Target: plasmid stabilization system protein ParE, from Pseudomonadota.

Target sequence: MKVRYSPEAIADLRRVVDFVEAENPFAARRIALDLQEGVDRLKRFPKIGLPVLKAPDPELIRDLYIGRYTARYLIADETIYILRIWHNKENEKNF

Starting nanobody, numbered sequentially along the chain: EVQLVESGGGVVQPGGSLRLSCAASGFTDNDNLMYWYRQAAGIERELIASIFSERYKLYVDSVKGRFTISRDNSENTMYLQMNSLRAEDTGLYYCAKALDTTFDLERWRLIYLDVWGQGTLVTVSS

Here is the predicted structure of the unmutated complex.
């Protein structure tokens, strides 16, 4: 399966990484690597994230936990769409 | 080459409705992620709606419940149904399609590639 980022997820990723970069550029690079590697696992294992129980289709909208971050994604046909990304101490993002 | 052409803009009273169309041509993959932006004069473009499938759509809070994004795959056309229009909805409306996203590990940033149309003007005036 292939992975695509929504515009919302791209903005989220920039926000998350830029926040850490201001304090520690090496930590920011590690976080970006971890997020990319975690998301790349969805290409082979699309169902490793936990179902989002309040979603219309909890089997298709899932949360993948990557370190202290969450990537919410949608499984649609042959494509994984990354919908939102946030730090676990942030408020849950809309899907 | 991928081409997007918007239509359906016009002048409408507050509370009125418009339906925008975005005809897509020239692409060969089955990735159906498309979105609408809008831009008011002197303001940055605002992402307002994204469609991933008929069941999975995202909206910014300012348009939730008033706007509906949809797609007719048989015609390669995306729509934006805009109801209960307000003066602040005035602007140039663009459709867009993501062609690729790549994470550049050397710059540790996301490289984003999309294509978008020329826009269609929506004016809501009292």
């Amino acid at each position: 399966m292939k992975v695509r980022y929504s515009p919302e997820a791209i903005a989220d990723l920039r926000r998350v990484v830029d926040f850490v970069e201001a304090e520690n550029p090496f930590a920011a690079r590690r976080i970006a690597l971890d997020l990319q590697e975690g998301v790349d696992r969805l290409k082979r294992f699309p169902k490793i994230g936990l179902p989002v129980l309040k979603a219309p289709d909890p089997e298709l909208i899932r949360d993948l936990y990557i370190g202290r971050y969450t990537a919410r994604y949608l499984i649609a046909d042959e494509t994984i769409y990354i919908l939102r990304i946030w730090h676990n101490k942030e408020n849950e993002k809309n899907f | 080459e991928v081409q997007l052409v918007e239509s359906g803009g016009g002048v409408v009273q507050p509370g009125g409705s418009l339906r925008l169309s975005c005809a897509a041509s020239g692409f060969t993959d089955n990735d159906n992620l498309m979105y609408w932006y809008r831009q008011a004069a002197g303001i940055e473009r605002e992402l307002i709606a994204s469609i991933f499938s008929e069941r999975y759509k995202l909206y910014v809070d300012s348009v939730k419940g008033r706007f509906t994004i949809s797609r007719d795959n048989s015609e390669n056309t995306m729509y934006l149904q805009m109801n209960s229009l307000r003066a602040e909805d005035t602007g140039l409306y663009y459709c867009a399609k993501a062609l690729d996203t790549t994470f550049d590990l050397e710059r540790w940033r996301l490289i984003y590639l999309d294509v978008w149309g020329q826009g269609t003007l929506v004016t809501v005036s009292s």

Every structure and outcome here was predicted, and none was measured.

## Mutant 1: S53->T/A98->I/F103->W

In the starting binder, S53 in CDR2 and A98 in CDR3 made no lasting contact, while F103 in CDR3 lay against the target's helical A32 and Q36. Predicted binding after these mutations improved greatly, and the mutant became the incumbent. T53 grazed target L74 and A76, I98 packed against P7, and W103 added L13 to the old ring's contacts. Extra nonpolar contact probably helped, though no single mutation could be credited.

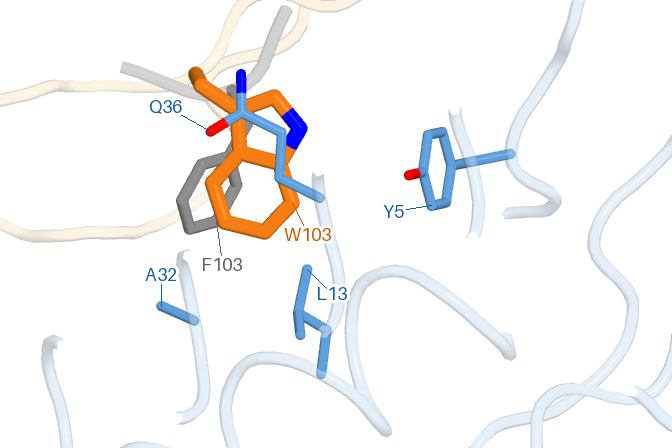
F103->W beside target Y5, L13, A32 and Q36, with the old side chain gray, the new orange and the target blue. Dashes in these pictures mark polar contacts in a single prediction; the text follows the consensus of the predictions, so the two can differ.

## Mutant 2: W103->Q

The incumbent's W103 covered target L13, A32 and Q36. The thing to know about W103->Q is that it left the modelled interaction about the same, and tryptophan stayed. Glutamine touched only Q36, but hydrogen-bonded to it, which may have offset the lost packing.

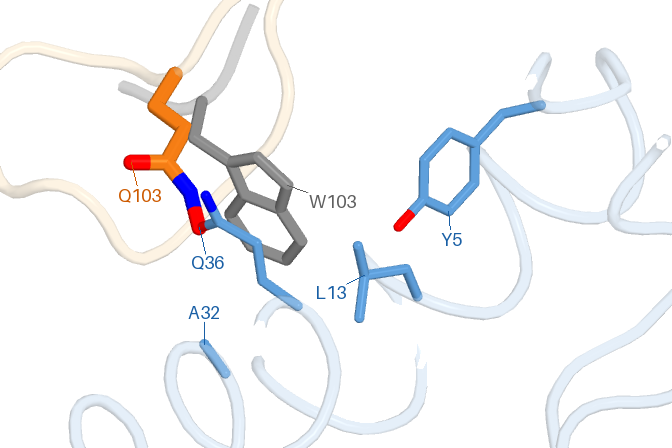
W103->Q near target L13, A32 and Q36.

## Mutant 3: N30->S/T101->V/W108->L

Binder N30 in CDR1 had no regular partner. In CDR3, T101 brushed target Y5 and I10, and W108 rested on R29, A32 and L33. The binder bearing these mutations performed like the incumbent in prediction and was set aside. S30 stayed free, V101 packed against target Y5, and L108 exchanged L33 for V17 and A28. New hydrogen bonds to target Y5 and R29 perhaps balanced lost polar links to Y81 and E21.

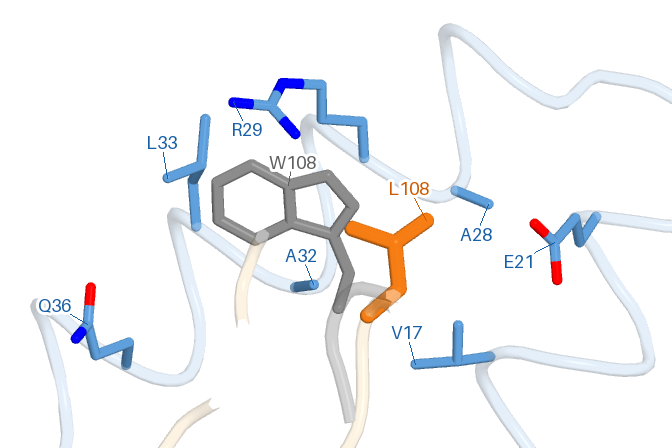
W108->L among target V17, A28, R29, A32 and L33.

## Mutant 4: F52->W/Y56->M/I98->T

In CDR2, F52 touched target S6, Y81 and L83, and Y56 touched I61 and L74. Binder I98 sat on target P7. Scored against the target, this variant showed a large loss in predicted affinity and was dropped. It could not be placed reliably, so no contacts explained the loss. Crowding by tryptophan and poorer packing by threonine were both possible.

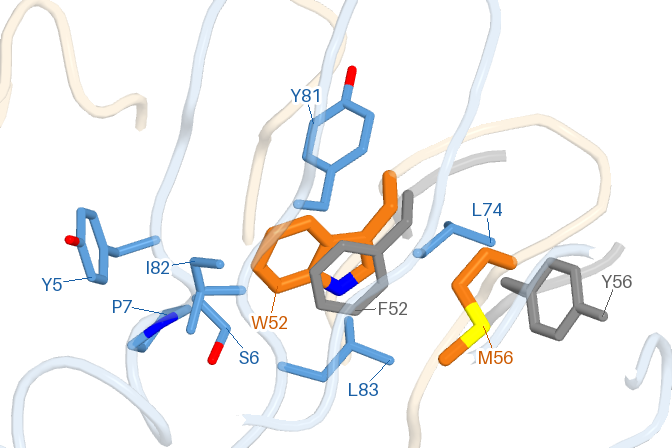
F52->W/Y56->M near target S6, L74, Y81 and L83.

## Mutant 5: T53->A

Binder T53 lightly touched L74 and A76 on a target strand. Predicted binding after T53->A deteriorated, so threonine stayed. Alanine only skimmed target A76 and Y81, and although binder L33 reached P7, binder N32 lost its backbone hydrogen bond to Y81. Threonine's branched side chain may have helped seat the neighbouring loops.

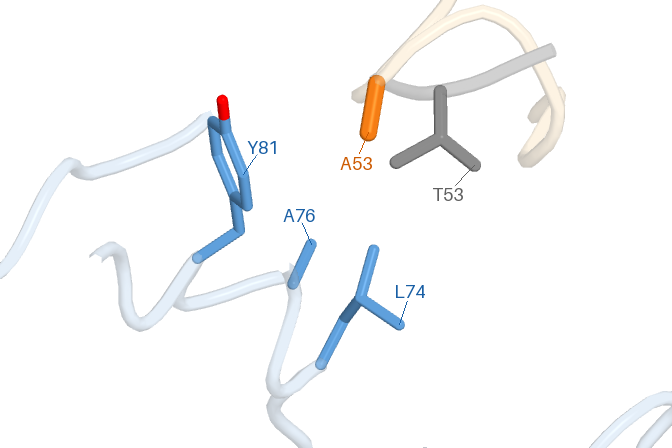
T53->A beside target L74, A76 and Y81.

## Mutant 6: F52->V/Y56->M/R109->Y

Binder F52 and Y56 covered the target patch around I61, L74, Y81 and L83. R109 in CDR3 formed salt bridges with target D18 and E21 but lay near the like-charged R14. These mutations left the predicted interaction essentially alone and were not kept. V52 retained target Y81 and L83, M56 met I61, L74 and L83, and Y109 leaned on R14, while CDR1 lost contacts with Y81. The patch apparently accepted nonaromatic hydrophobic residues, though relief of charge repulsion could have hidden a cost.

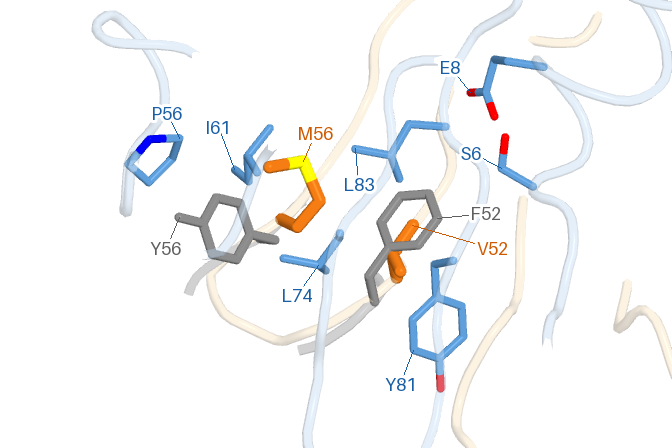
F52->V/Y56->M near target I61, L74, Y81 and L83.

## Mutant 7: T101->R

T101 in CDR3 made only glancing contact with target Y5 and I10. The binder bearing T101->R was predicted to underperform the incumbent and was dropped. Arginine found no stable partner, suggesting that a long, charged side chain fitted this largely nonpolar spot poorly.

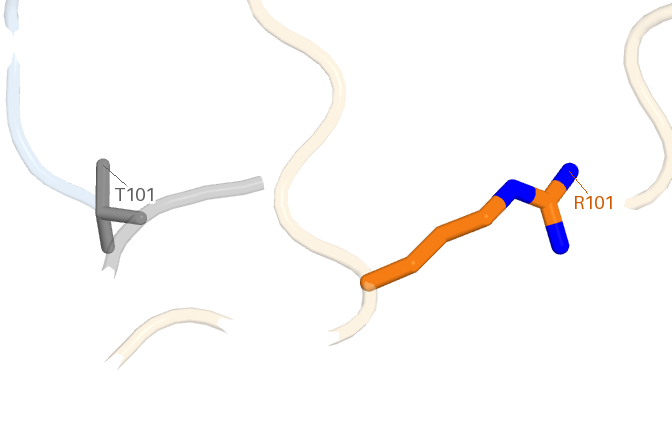
T101->R, with the old binder laid onto the new pose and no target residue near enough to draw.

## Mutant 8: L33->Y/L58->T/W103->Y

L33 in CDR1 touched target Y81, L58 in CDR2 touched target F95, and binder W103 spanned L13, A32 and Q36. For this variant the computed result was a large loss in affinity, and the incumbent stood. Y33 met target S6 and Y81, T58 grazed E8, and Y103 gave up L13 while hydrogen-bonding to the A32 backbone. Binder L47 lost its packing with target P7, and S50 its hydrogen bond to E8. Bulk at position 33 may have shifted the binder, but the mutations were not separated here.

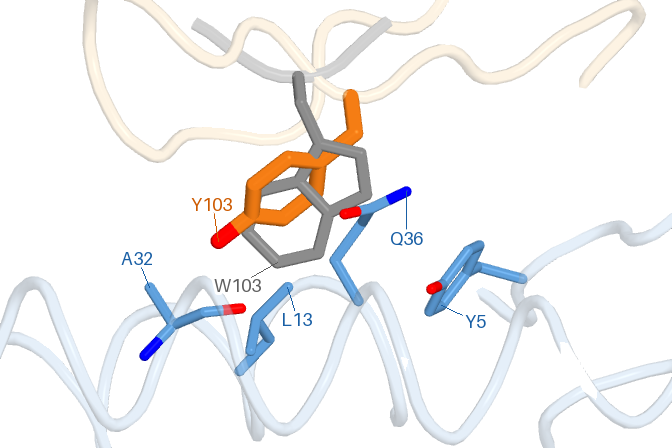
W103->Y near target L13, A32 and Q36.

## Mutant 9: F52->M/L58->Q/I98->F

Binder F52 lay on target S6, Y81 and L83, with L58 on F95 and I98 on P7. Modelled binding deteriorated after these mutations, and none was kept. M52 lost target S6, Q58 retained F95, and F98 reached I10 as well as P7. Binder W103 gained contacts, but R109's salt bridges and N32's bond to target Y81 disappeared. The larger ring at 98 possibly displaced CDR3, though any of the mutations could have contributed.

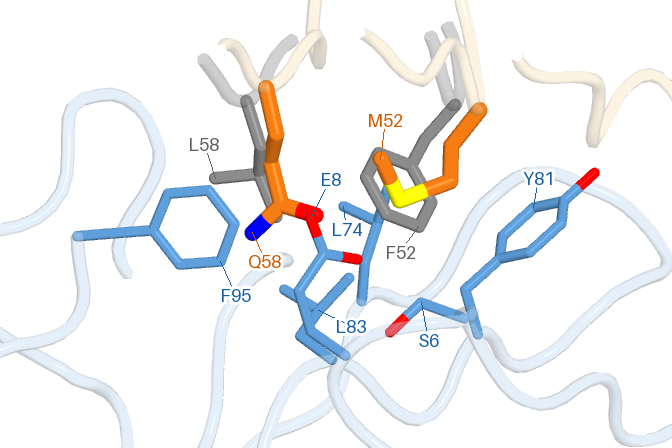
F52->M/L58->Q near target S6, Y81, L83 and F95.

## Mutant 10: L58->T

Binder L58 rested against F95, the target's last residue. The thing to know about L58->T is that it strengthened the predicted interaction, giving a new incumbent. Threonine only brushed target E8, and binder S50 lost its hydrogen bond to that residue, so the contacts did not explain the gain. The result pointed to the tyrosines, or to the combination, as the cause of mutant 8's loss.

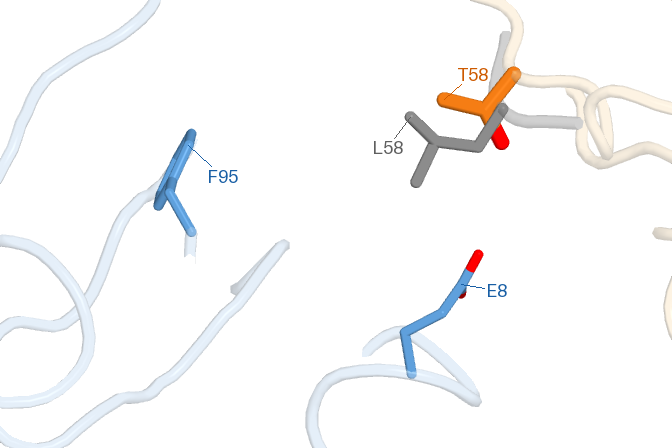
L58->T beside target E8 and F95.

## Mutant 11: Y112->V

Y112 in CDR3 packed against the target's helical I10. The binder bearing Y112->V was computed to perform like the incumbent, which stayed. Valine held the same contact, so a small hydrophobic side chain seemed sufficient.

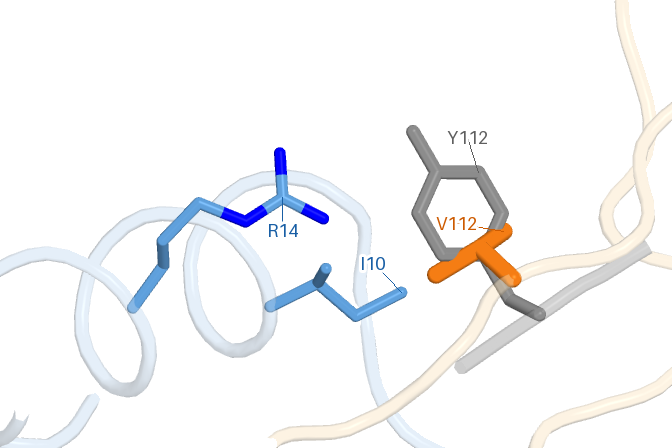
Y112->V beside target I10 and R14.

## Mutant 12: W108->L

Binder W108 lay along target R29 and L33. Scored against the target, W108->L showed no real change in predicted affinity and was not adopted. Leucine touched target V17, A28, R29 and A32. Binder L105 gained a backbone hydrogen bond to target R29 and packing with target L33, while R109 lost its bridge to E21. As in mutant 3, the exchanges appeared to cancel.

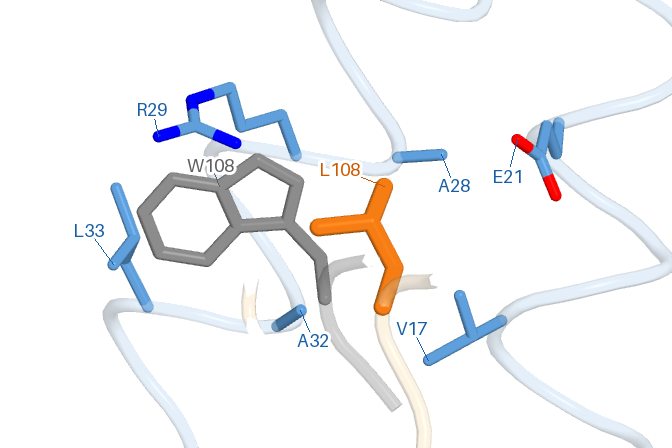
W108->L among target V17, A28, R29, A32 and L33.

## Mutant 13: L105->W/L110->K

In CDR3, L105 skimmed target Q36, and L110 sat against Y5 and L13. Predicted binding after these mutations deteriorated, so both leucines stayed. W105 covered target L33 and Q36 and K110 still reached Y5 and L13, but binder T101 lost Y5. Placing a charge on a hydrophobic surface was a plausible cost, although lysine was not tested alone.

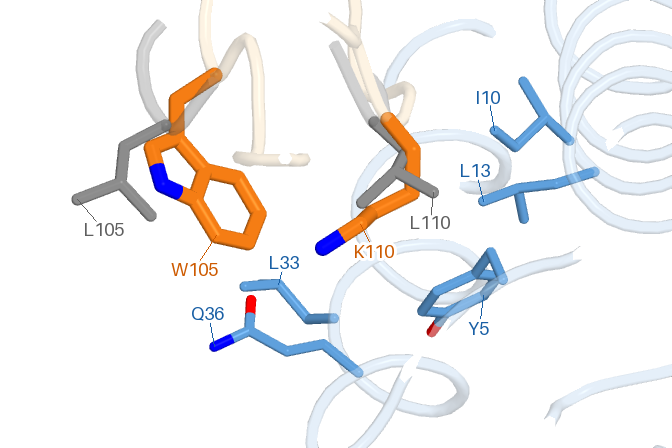
L105->W/L110->K near target Y5, L13, L33 and Q36.

## Mutant 14: R55->F/R109->A

R55 in CDR2 formed a salt bridge with target D57, as binder R109 did with D18 and E21. This pair of mutations weakened the modelled interaction and was dropped. Neither replacement held on to the target, although binder W103 gained a hydrogen bond to Y5. Lost charge pairing was the likely cause, with each arginine's share unknown.

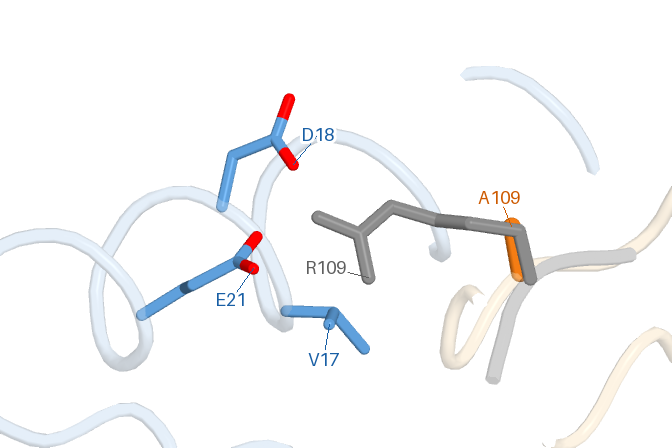
R109->A near target V17, D18 and E21.

## Mutant 15: R55->N/W103->Q

Binder R55 paired with target D57, and W103 covered L13, A32 and Q36. The binder bearing these mutations underperformed the incumbent in prediction and was set aside. N55 had no lasting partner, Q103 touched target Q36 without the earlier hydrogen bond, and binder T101 lost Y5. Since W103->Q alone had been neutral on the previous incumbent, the missing salt bridge was the stronger suspect.

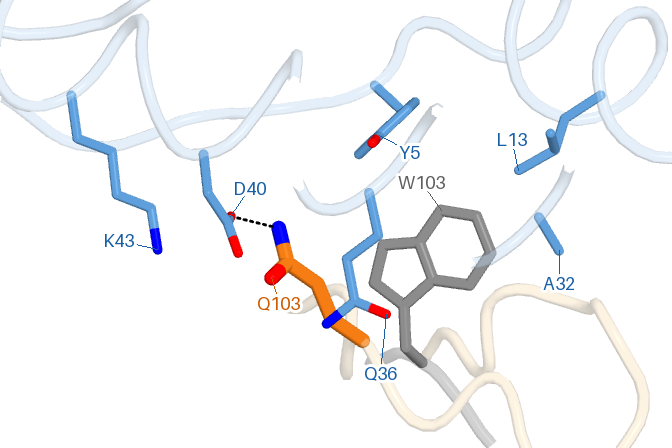
W103->Q near target Y5, L13, A32 and Q36.

## Mutant 16: L33->A/Y112->V

Binder L33 rested on target Y81, and Y112 on target I10. Scored against the target, this variant showed a gain in predicted affinity and became the incumbent. Both contacts survived, and A33 added a backbone hydrogen bond to Y81. Binder L99 and D100 gained polar links to target R4, and W103 to Y5, while D31 lost its packing with R4 and R109 its bridge to E21. Because Y112->V alone had been neutral, alanine probably drove the gain by letting CDR1 settle against the target strand.

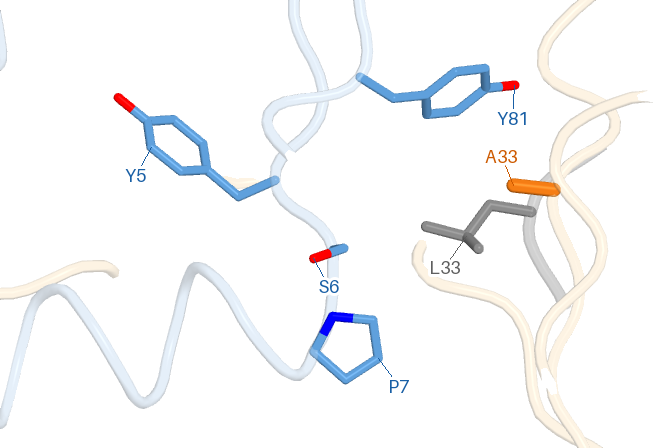
L33->A near target Y5, S6, P7 and Y81.

## What the predictions favored

The best design carried L33->A/S53->T/L58->T/A98->I/F103->W/Y112->V. It had a confidently modelled interface and was predicted to bind far better than the start.

Final sequence: EVQLVESGGGVVQPGGSLRLSCAASGFTDNDNAMYWYRQAAGIERELIASIFTERYKTYVDSVKGRFTISRDNSENTMYLQMNSLRAEDTGLYYCAKILDTTWDLERWRLIVLDVWGQGTLVTVSS

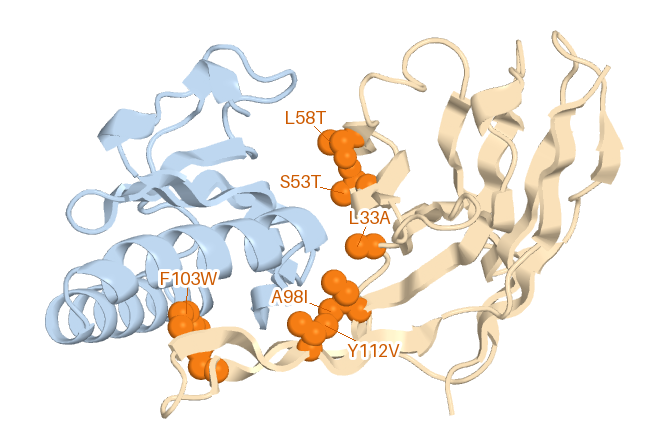
The final complex, with the target pale blue, the binder pale orange and side chains that differ from the start as orange spheres.

The predictions favored hydrophobic binder residues at 52 and 56 over the target's strands, threonine at 53 and 58, isoleucine at 98 against target P7, and leucine at 110 against Y5, I10 and L13. They also favored a small residue at 33, with CDR1 hydrogen-bonded to target Y81. Charge pairs accompanied this packing: binder R55 met target D57, and the unvaried D29, D31 and D100 met target R4. Binder positions 103, 108 and 112 were more forgiving, accepting glutamine, leucine and valine respectively.

The clearest things to avoid in the binder were alanine at 53 and arginine at 101. On the weaker evidence of combined mutations, the predictions also disfavored bulk at 33, tryptophan at 52, threonine or phenylalanine at 98, lysine at 110, and removal of the positive charge at 55.